Sequence edits to a helical minibinder against SixA

A tryptophan on a loop of the target, lying near a cluster of arginines, is the most distinctive residue of this site. The target is SixA, a putative phosphohistidine phosphatase from Chlorobiaceae, and the starting design is an 85-residue minibinder that meets it with two helices.

Target sequence: MKTLYLVRHAKSSWENALQSDFDRPLNERGLKSAPLMAELLKGKNVTPDMIVSSPANRAITTAGIFAGILGYPVEKIMQNMEIYTGRNSALLQIVQTLPDNCSSAVLFGHNPVMTDFSNFMTGEHLDNMVTCGVVRIDMDNCSWKDACERSGKLVWYEYPKKHE

Starting design: MDEEDELVEEMDTIMDEFSVILYQIEKALEKIEKEFPSEEADRVVAAVRAAMVLQRLTMRKVDNVLDEIEDRLDRRERRRRRRNQ

Predicted structure:
Amino acid sequence: MKTLYLVRHAKSSWENALQSDFDRPLNERGLKSAPLMAELLKGKNVTPDMIVSSPANRAITTAGIFAGILGYPVEKIMQNMEIYTGRNSALLQIVQTLPDNCSSAVLFGHNPVMTDFSNFMTGEHLDNMVTCGVVRIDMDNCSWKDACERSGKLVWYEYPKKHE
Amino acid sequence: MDEEDELVEEMDTIMDEFSVILYQIEKALEKIEKEFPSEEADRVVAAVRAAMVLQRLTMRKVDNVLDEIEDRLDRRERRRRRRNQ
Repeated sequence: MKTLYLVRHAKSSWENALQSDFDRPLNERGLKSAPLMAELLKGKNVTPDMIVSSPANRAITTAGIFAGILGYPVEKIMQNMEIYTGRNSALLQIVQTLPDNCSSAVLFGHNPVMTDFSNFMTGEHLDNMVTCGVVRIDMDNCSWKDACERSGKLVWYEYPKKHE
Repeated sequence: MDEEDELVEEMDTIMDEFSVILYQIEKALEKIEKEFPSEEADRVVAAVRAAMVLQRLTMRKVDNVLDEIEDRLDRRERRRRRRNQ
């Protein structure tokens, strides 16, 4: 059994029009919703073996907040640029190369690709993963390398408005 | 979530995607500056960058409207919860 969590980064700021998108930070709502959702995962006893994040500021900041609350060492968060620029195939390749001694992994990324990848992996039809939404996907695979289209089951989808 | 909250989040997705496209355009401009420097190219690159800043200012205006909509939705939800208590 392998468990994959997909997280769309928390809500981010548009205040600085001169700032690169890569550097765009979380906004006030995002700074409130990220700890809320991380506490939800802690209450569900989520203990990730590996965290992989887009290196974009809003994603890595969200991942850092989750890691802190979940007891995961922030310095061990892996960063992968393909999550920022890639599509389903890039995310699938990241999943397929996860170490098999990890039973659970969390990916922090962006829409639309997070929504698209969730649907790709599960065969579900989510319209739009909301900011700081979390999807849990369970795969019966013995190895991450066997991840493919429709190889996972959508176990749950949680988001801030559900728990505020 | 109600339909209005869903529309705000879809708009946020659209804005995120558009902003990533602007980042990719900036990377192409950086490549042009490095690989094909010329006075003419510099002027075109500067003009495109100016247009990209104007687009980011527009996106900030859209975000201000969305934030106000979210604030109103939050107030409406708090009123609904008080009535249902």

All structures are computed, and the effect of each edit is inferred from a prediction of the interface, not from measurement. Each step applies a set of edits to the binder and is compared with the current lead, which is initially the starting design.

Step 1 combines p.Met1Ala and p.Glu17Asp, and the design is predicted to bind more weakly. In the binder's N-terminal loop, Met1 rests against target Val130, Tyr159 and Lys161 and hydrogen-bonds to Tyr159 through the backbone, whereas alanine keeps no lasting contact. On helix 1, Asp17 still meets target Pro112, as the glutamate does. The loss of the terminal anchor is a plausible cause, though the edits are not separated. The starting design remains the current lead.

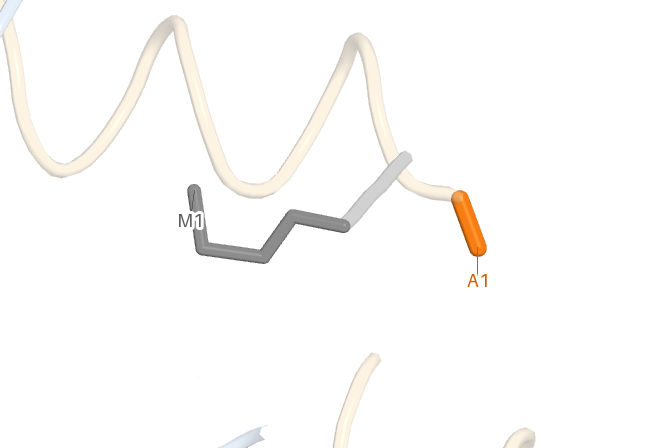
In this close-up of p.Met1Ala, with the old binder laid onto the new pose, the old side chain is gray and the new one orange, and no target residue (blue in the close-ups) is near enough to be drawn. Throughout, dashed lines are the polar contacts of just the one model drawn; the discussion ignores those that don't recur across predictions.

In step 2, p.Ser19Tyr and p.Glu70Asp give much weaker predicted binding. Binder Ser19, on helix 1, sits against target Trp14 and Asp21 and hydrogen-bonds to the latter. Tyrosine keeps these neighbors but loses the bond, and binder Val20 parts from target Tyr84. On helix 2, Asp70 retains the salt bridges to target Lys11 and Arg29, so crowding at position 19 seems the likelier problem. Neither edit is kept.

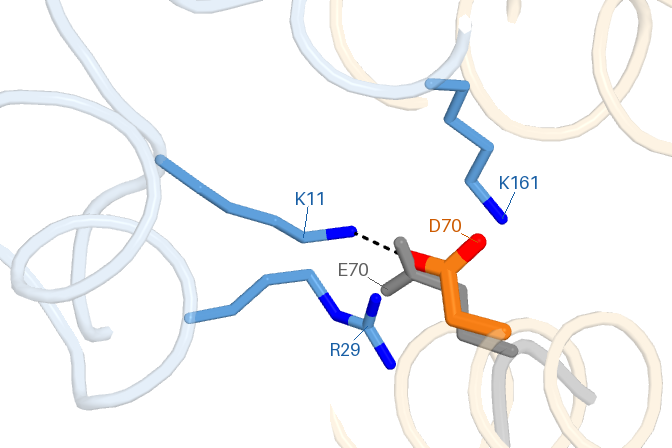
The p.Glu70Asp edit is shown with target Lys11, Arg29 and Lys161.

Step 3 introduces p.Asp16Trp and p.Arg81Glu, and the result is predicted to bind far more weakly. In the current lead, Asp16 forms salt bridges with target Arg8, Arg24 and Arg58 and a hydrogen bond with His9, while binder Arg81 bonds to the backbone of target Glu164. The edited binder cannot be placed reliably, so its contacts are unknown. A large neutral ring is probably ill suited to a pocket this positively charged. Both edits are dropped.

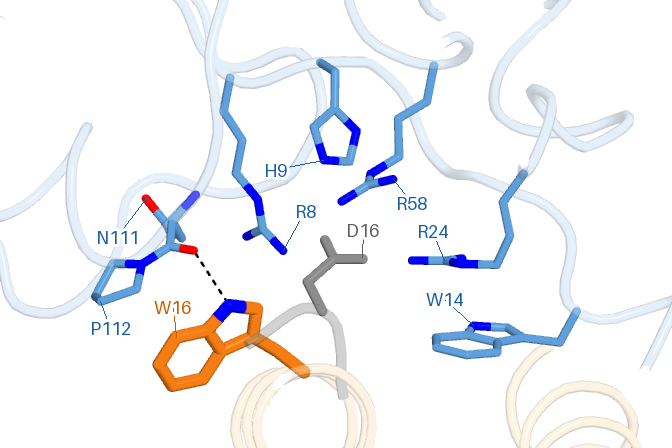
The p.Asp16Trp edit is shown with target residues including Arg8, His9, Arg24 and Arg58.

With p.Asp12Ala and p.Asp74Asn, step 4 is predicted to bind more weakly. Both edits remove a negative charge. Ala12 only grazes target Arg8, with which the aspartate pairs. On helix 2, Asn74 trades salt bridges to target Arg29 and Lys161 for a hydrogen bond to Lys161. Poorer charge matching may explain the decline, and the current lead stands.

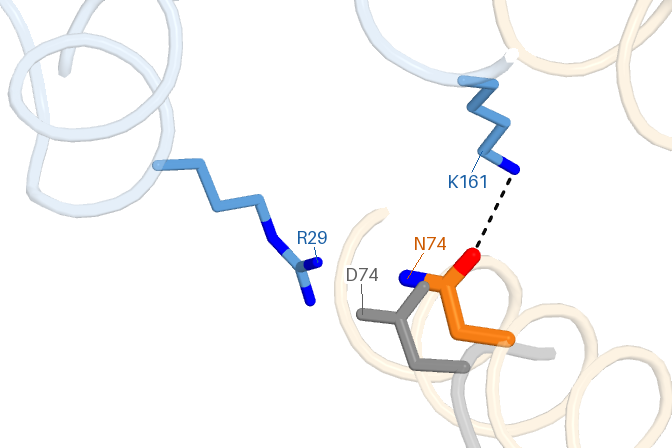
The p.Asp74Asn edit is shown with target Arg29 and Lys161.

Step 5 pairs p.Glu9His with p.Asp16Ser, and predicted binding is weaker. His9 of the binder stays in contact with target Asn128 and Val130 but lacks the glutamate's salt bridges to Arg8 and Lys11 and its hydrogen bonds to Thr131. Ser16 touches target Asn111 instead of engaging the arginines. The basic center of the site appears to want carboxylates from helix 1, although the share of each edit is unknown. Neither is retained.

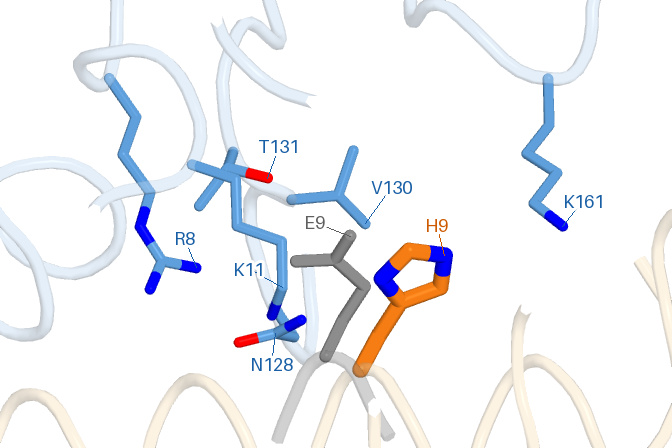
The p.Glu9His edit is shown with target residues including Arg8, Lys11, Val130 and Thr131.

Step 6 makes the edits p.Glu6Phe, p.Tyr23Trp and p.Gln24Lys, and the design is predicted to bind more tightly. Phe6 lies against target Asp127, where the glutamate has no persistent partner. Trp23 keeps the tyrosine's contacts with target Phe22 and Tyr84 and exchanges Met81 for Thr85. Lys24 rests on target Thr85 and hydrogen-bonds to its backbone, whereas the glutamine only brushes it. The gain may come from covering more surface at both ends of helix 1, but no single edit can be credited. This design becomes the current lead.

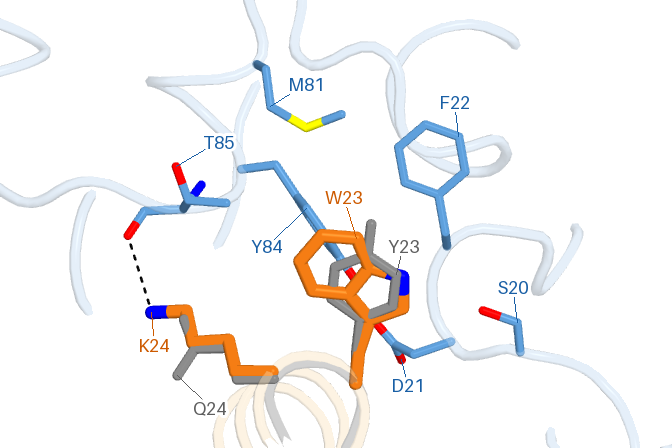
The p.Tyr23Trp and p.Gln24Lys edits are shown with target residues including Phe22, Met81, Tyr84 and Thr85.

After p.Asp12Leu and p.Arg81Pro in step 7, predicted binding is essentially unchanged. Leu12 gives up the salt bridge to target Arg8 and leans on Lys11, and Pro81 loses the bond to target Glu164. Neither original interaction seems essential, which casts suspicion on position 74 in step 4. The edits are not carried forward.

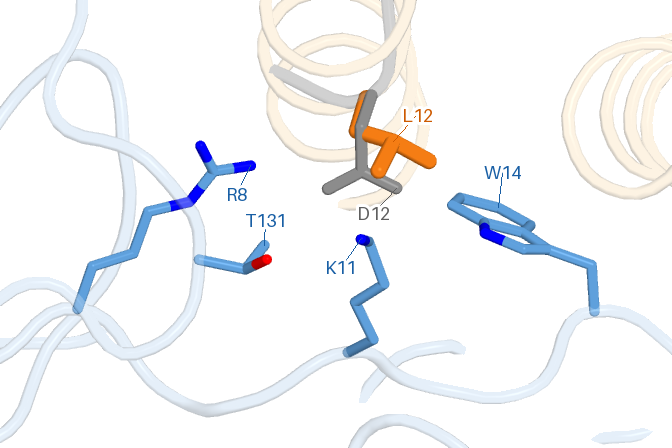
The p.Asp12Leu edit is shown with target Arg8, Lys11, Trp14 and Thr131.

Step 8 applies p.Val20Ile and p.Asp67Glu, and tighter binding is predicted. Each edit lengthens a side chain by one carbon while preserving its character. Ile20 keeps the contact with target Tyr84 and also reaches His110. On helix 2, Glu67 keeps the salt bridge to target Arg29 and adds a hydrogen bond to Asn27. Extra reach with the existing partners intact is a reasonable explanation, and the pair is adopted into the current lead.

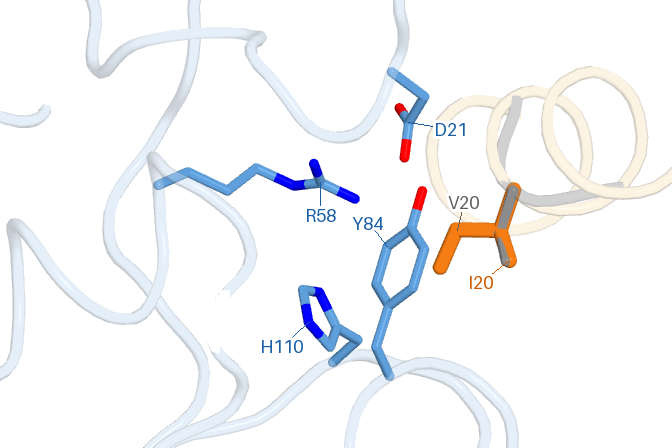
The p.Val20Ile edit is shown with target Asp21, Arg58, Tyr84 and His110.

In step 9, p.Met59Phe, p.Asn64Arg and p.Glu70Leu yield a design predicted to bind about as tightly as the current lead. Phe59 lies on target Trp14 as the methionine does, and Arg64 forms a salt bridge with target Glu15, which the asparagine hardly reaches. Leu70 stays against target Lys11 and Arg29 without the salt bridges. Gains and losses on helix 2 may cancel, or each may be small. None of the edits is kept.

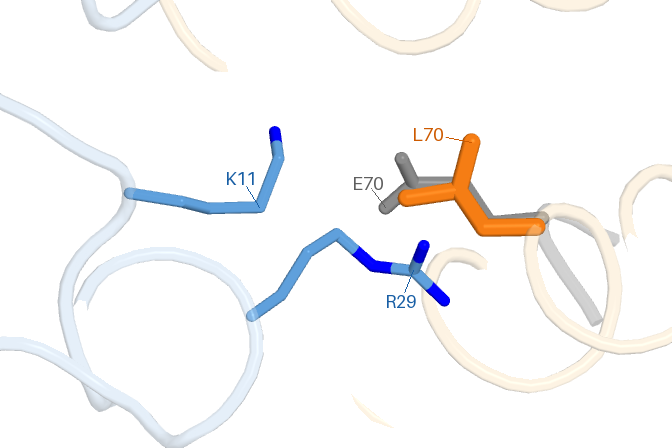
The p.Glu70Leu edit is shown with target Lys11 and Arg29.

Step 10 combines p.Asp16Glu with p.Met59Phe and leaves predicted binding about level. Glu16 still engages target His9 and Arg58, pairs with Arg8 in place of Arg24, and adds hydrogen bonds to His110 and the backbone of Asn111. Phe59 again meets target Trp14. The pocket seems to accept either acidic residue, and the added bonds bring no evident benefit. The current lead is unchanged.

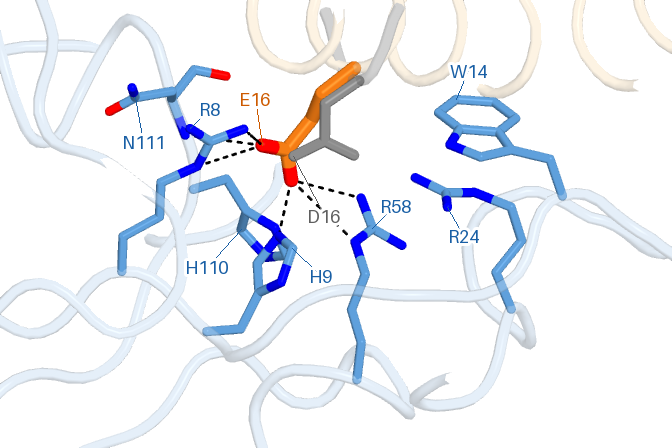
The p.Asp16Glu edit is shown with target residues including Arg8, His9, Arg58 and His110.

For step 11, the edits are p.Met1Ile and p.Ser19Leu, and predicted binding is much weaker. Ile1, like alanine before it, fails to hold the target patch around Tyr159, so hydrophobicity alone does not seem to replace methionine's flexible reach. Leu19 remains beside target Trp14 and Asp21 but cannot hydrogen-bond to the aspartate, echoing the tyrosine of step 2. Both edits are discarded.

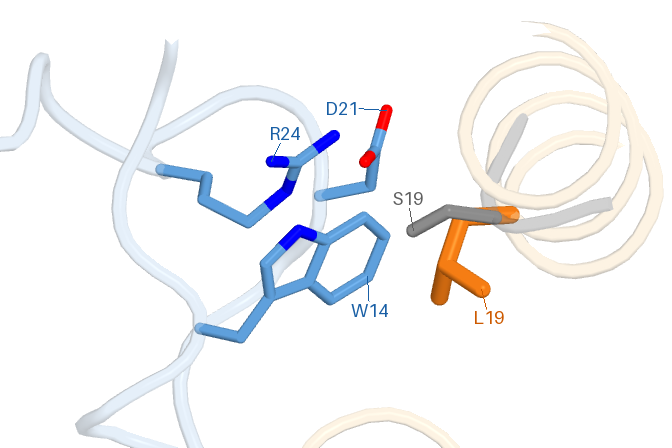
The p.Ser19Leu edit is shown with target Trp14, Asp21 and Arg24.

Step 12, with p.Thr13Met and p.Asp74Trp, is predicted to bind far more weakly. Binder Thr13 hydrogen-bonds to target Arg8, Asn111 and Asn128, while methionine offers only nonpolar contact with Asn111, Pro112 and Asn128. Trp74 abandons the salt bridges to target Arg29 and Lys161 and merely skims Glu164. Either loss of polar pairing could account for the decline, and neither edit is kept.

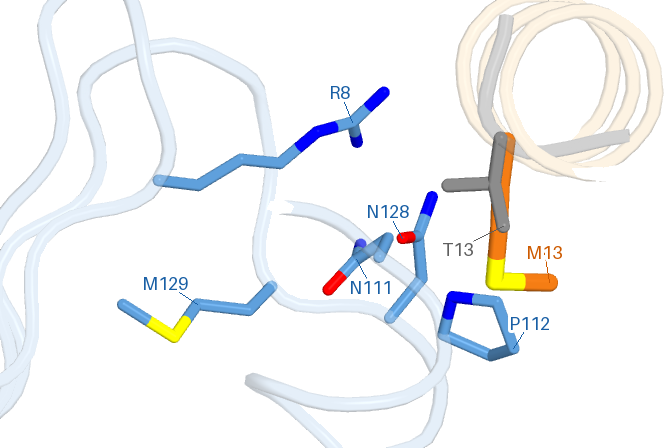
The p.Thr13Met edit is shown with target residues including Arg8, Asn111, Pro112 and Asn128.

Step 13 brings together p.Glu17Asp, p.Ile20Pro and p.Lys24Asn, and the prediction is for much weaker binding. Asp17 gains a salt bridge to target Arg87, but Pro20 has only marginal contact with target Tyr84 and Thr85, and Asn24 loses hold of Thr85. Binder Ser19 also shifts away from target Trp14 and Asp21. Proline lacks the backbone hydrogen that a helix uses for bonding, so it may distort this stretch. The current lead is retained.

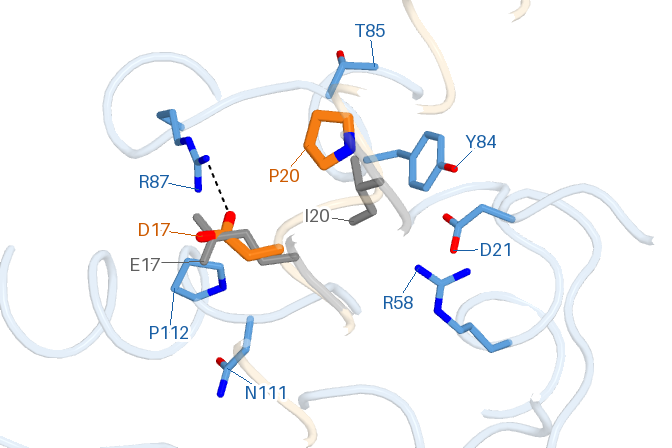
The p.Ile20Pro and p.Glu17Asp edits are shown with target residues including Tyr84, Thr85, Arg87 and Pro112.

In step 14, p.Glu17Asp, p.Arg56His and p.Glu70Gln produce a design predicted to bind much more weakly. Asp17 still touches target Pro112, and Gln70 loses the salt bridges to target Lys11 and Arg29, a loss tolerated in step 9. Where binder Arg56 rests on target Ala17, histidine also contacts Arg24 and bonds to the backbone of Trp14 and Asn16. Meanwhile, binder Glu9 loses its salt bridge to target Lys11, and binder Asp16 its bond to target His9. The new contacts may come at the cost of unseating helix 1, but the cause is uncertain. The edits are set aside.

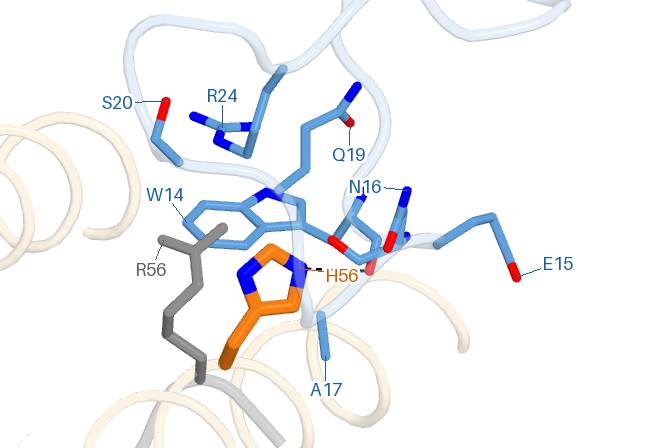
The p.Arg56His edit is shown with target residues including Trp14, Asn16, Ala17 and Arg24.

Step 15 tests p.Asp12Tyr with p.Asp16Glu, and no clear change in binding is predicted. Tyr12 replaces salt bridges to target Arg8 and Lys11 with simple contact against Lys11, and Glu16 repeats its arrangement from step 10. As with leucine, a sizable neutral residue appears acceptable at position 12. The current lead stays in place.

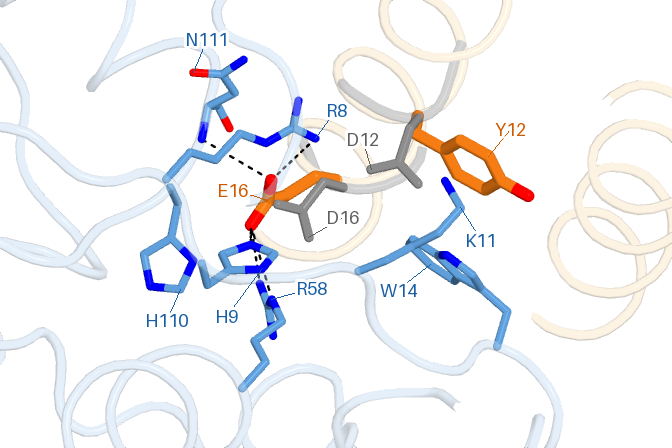
The p.Asp16Glu and p.Asp12Tyr edits are shown with target residues including Arg8, His9, Lys11 and Arg58.

Step 16 introduces p.Ser19Glu and p.Arg56Leu, and predicted binding is far weaker. Glu19 gains salt bridges to target Arg24 and Arg58, but it loses the hydrogen bond to Asp21 and puts a negative charge beside that aspartate. Leu56 touches target Trp14 instead of Ala17. Every larger residue tried at position 19 accompanies a steep decline, which suggests a need for a small hydrogen-bond donor, though none is tested alone. Neither edit is adopted.

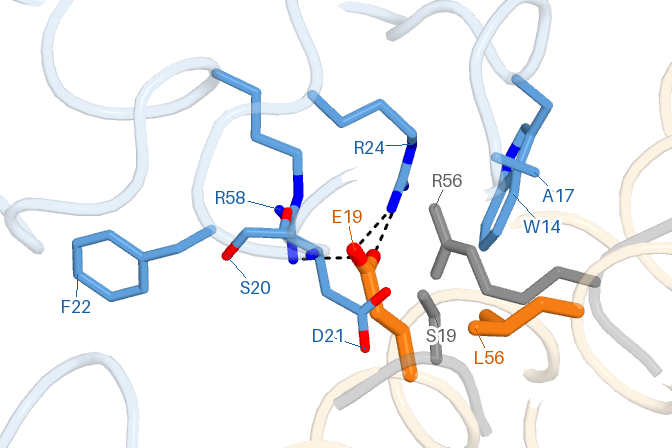
The p.Ser19Glu and p.Arg56Leu edits are shown with target residues including Trp14, Asp21, Arg24 and Arg58.

The best design overall is that of step 8, which carries p.Glu6Phe, p.Val20Ile, p.Tyr23Trp, p.Gln24Lys and p.Asp67Glu. Its interface is modeled with confidence, and it is predicted to bind more tightly than the starting design.

Final design: MDEEDFLVEEMDTIMDEFSIILWKIEKALEKIEKEFPSEEADRVVAAVRAAMVLQRLTMRKVDNVLEEIEDRLDRRERRRRRRNQ

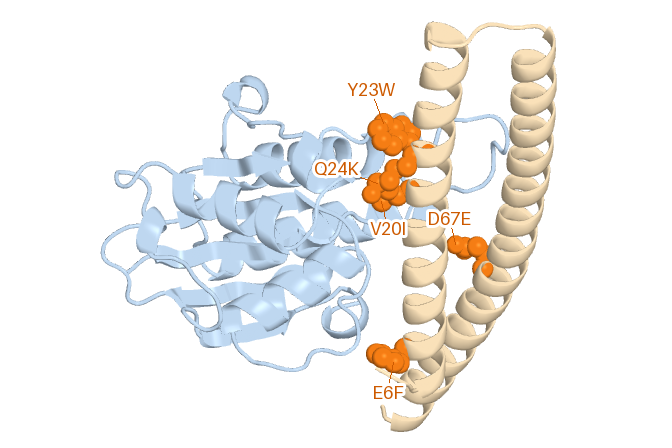
The whole final complex is shown with the target in pale blue, the binder in pale orange and the side chains that differ from the start as orange spheres.

Against this target, the predictions favor a binder that supplies acidic and small polar side chains to the basic center of the site. On helix 1, that means glutamate at position 9 for target Arg8, Lys11 and Thr131, aspartate or glutamate at 16 for the arginine pocket, threonine at 13 beside target Asn111, and serine at 19 beside target Asp21. On helix 2, glutamate at 67 and aspartate at 74 face target Arg29. Around this center, the favored binder residues are Met1 against target Tyr159, Phe6 against target Asp127, and Ile20, Trp23 and Lys24 over target Tyr84 and Thr85. Binder positions 12, 59, 64, 70 and 81 appear more tolerant, each accepting at least one replacement.

Because the edits come in groups, the cautions are inferences. The predictions disfavor larger residues at binder position 19, loss of the acid at 9, 16 or 74, methionine at 13, proline at 20, and replacement of Met1 or Arg56. Aspartate at 17 also occurs only in designs predicted to bind more weakly, although its contacts do not explain why.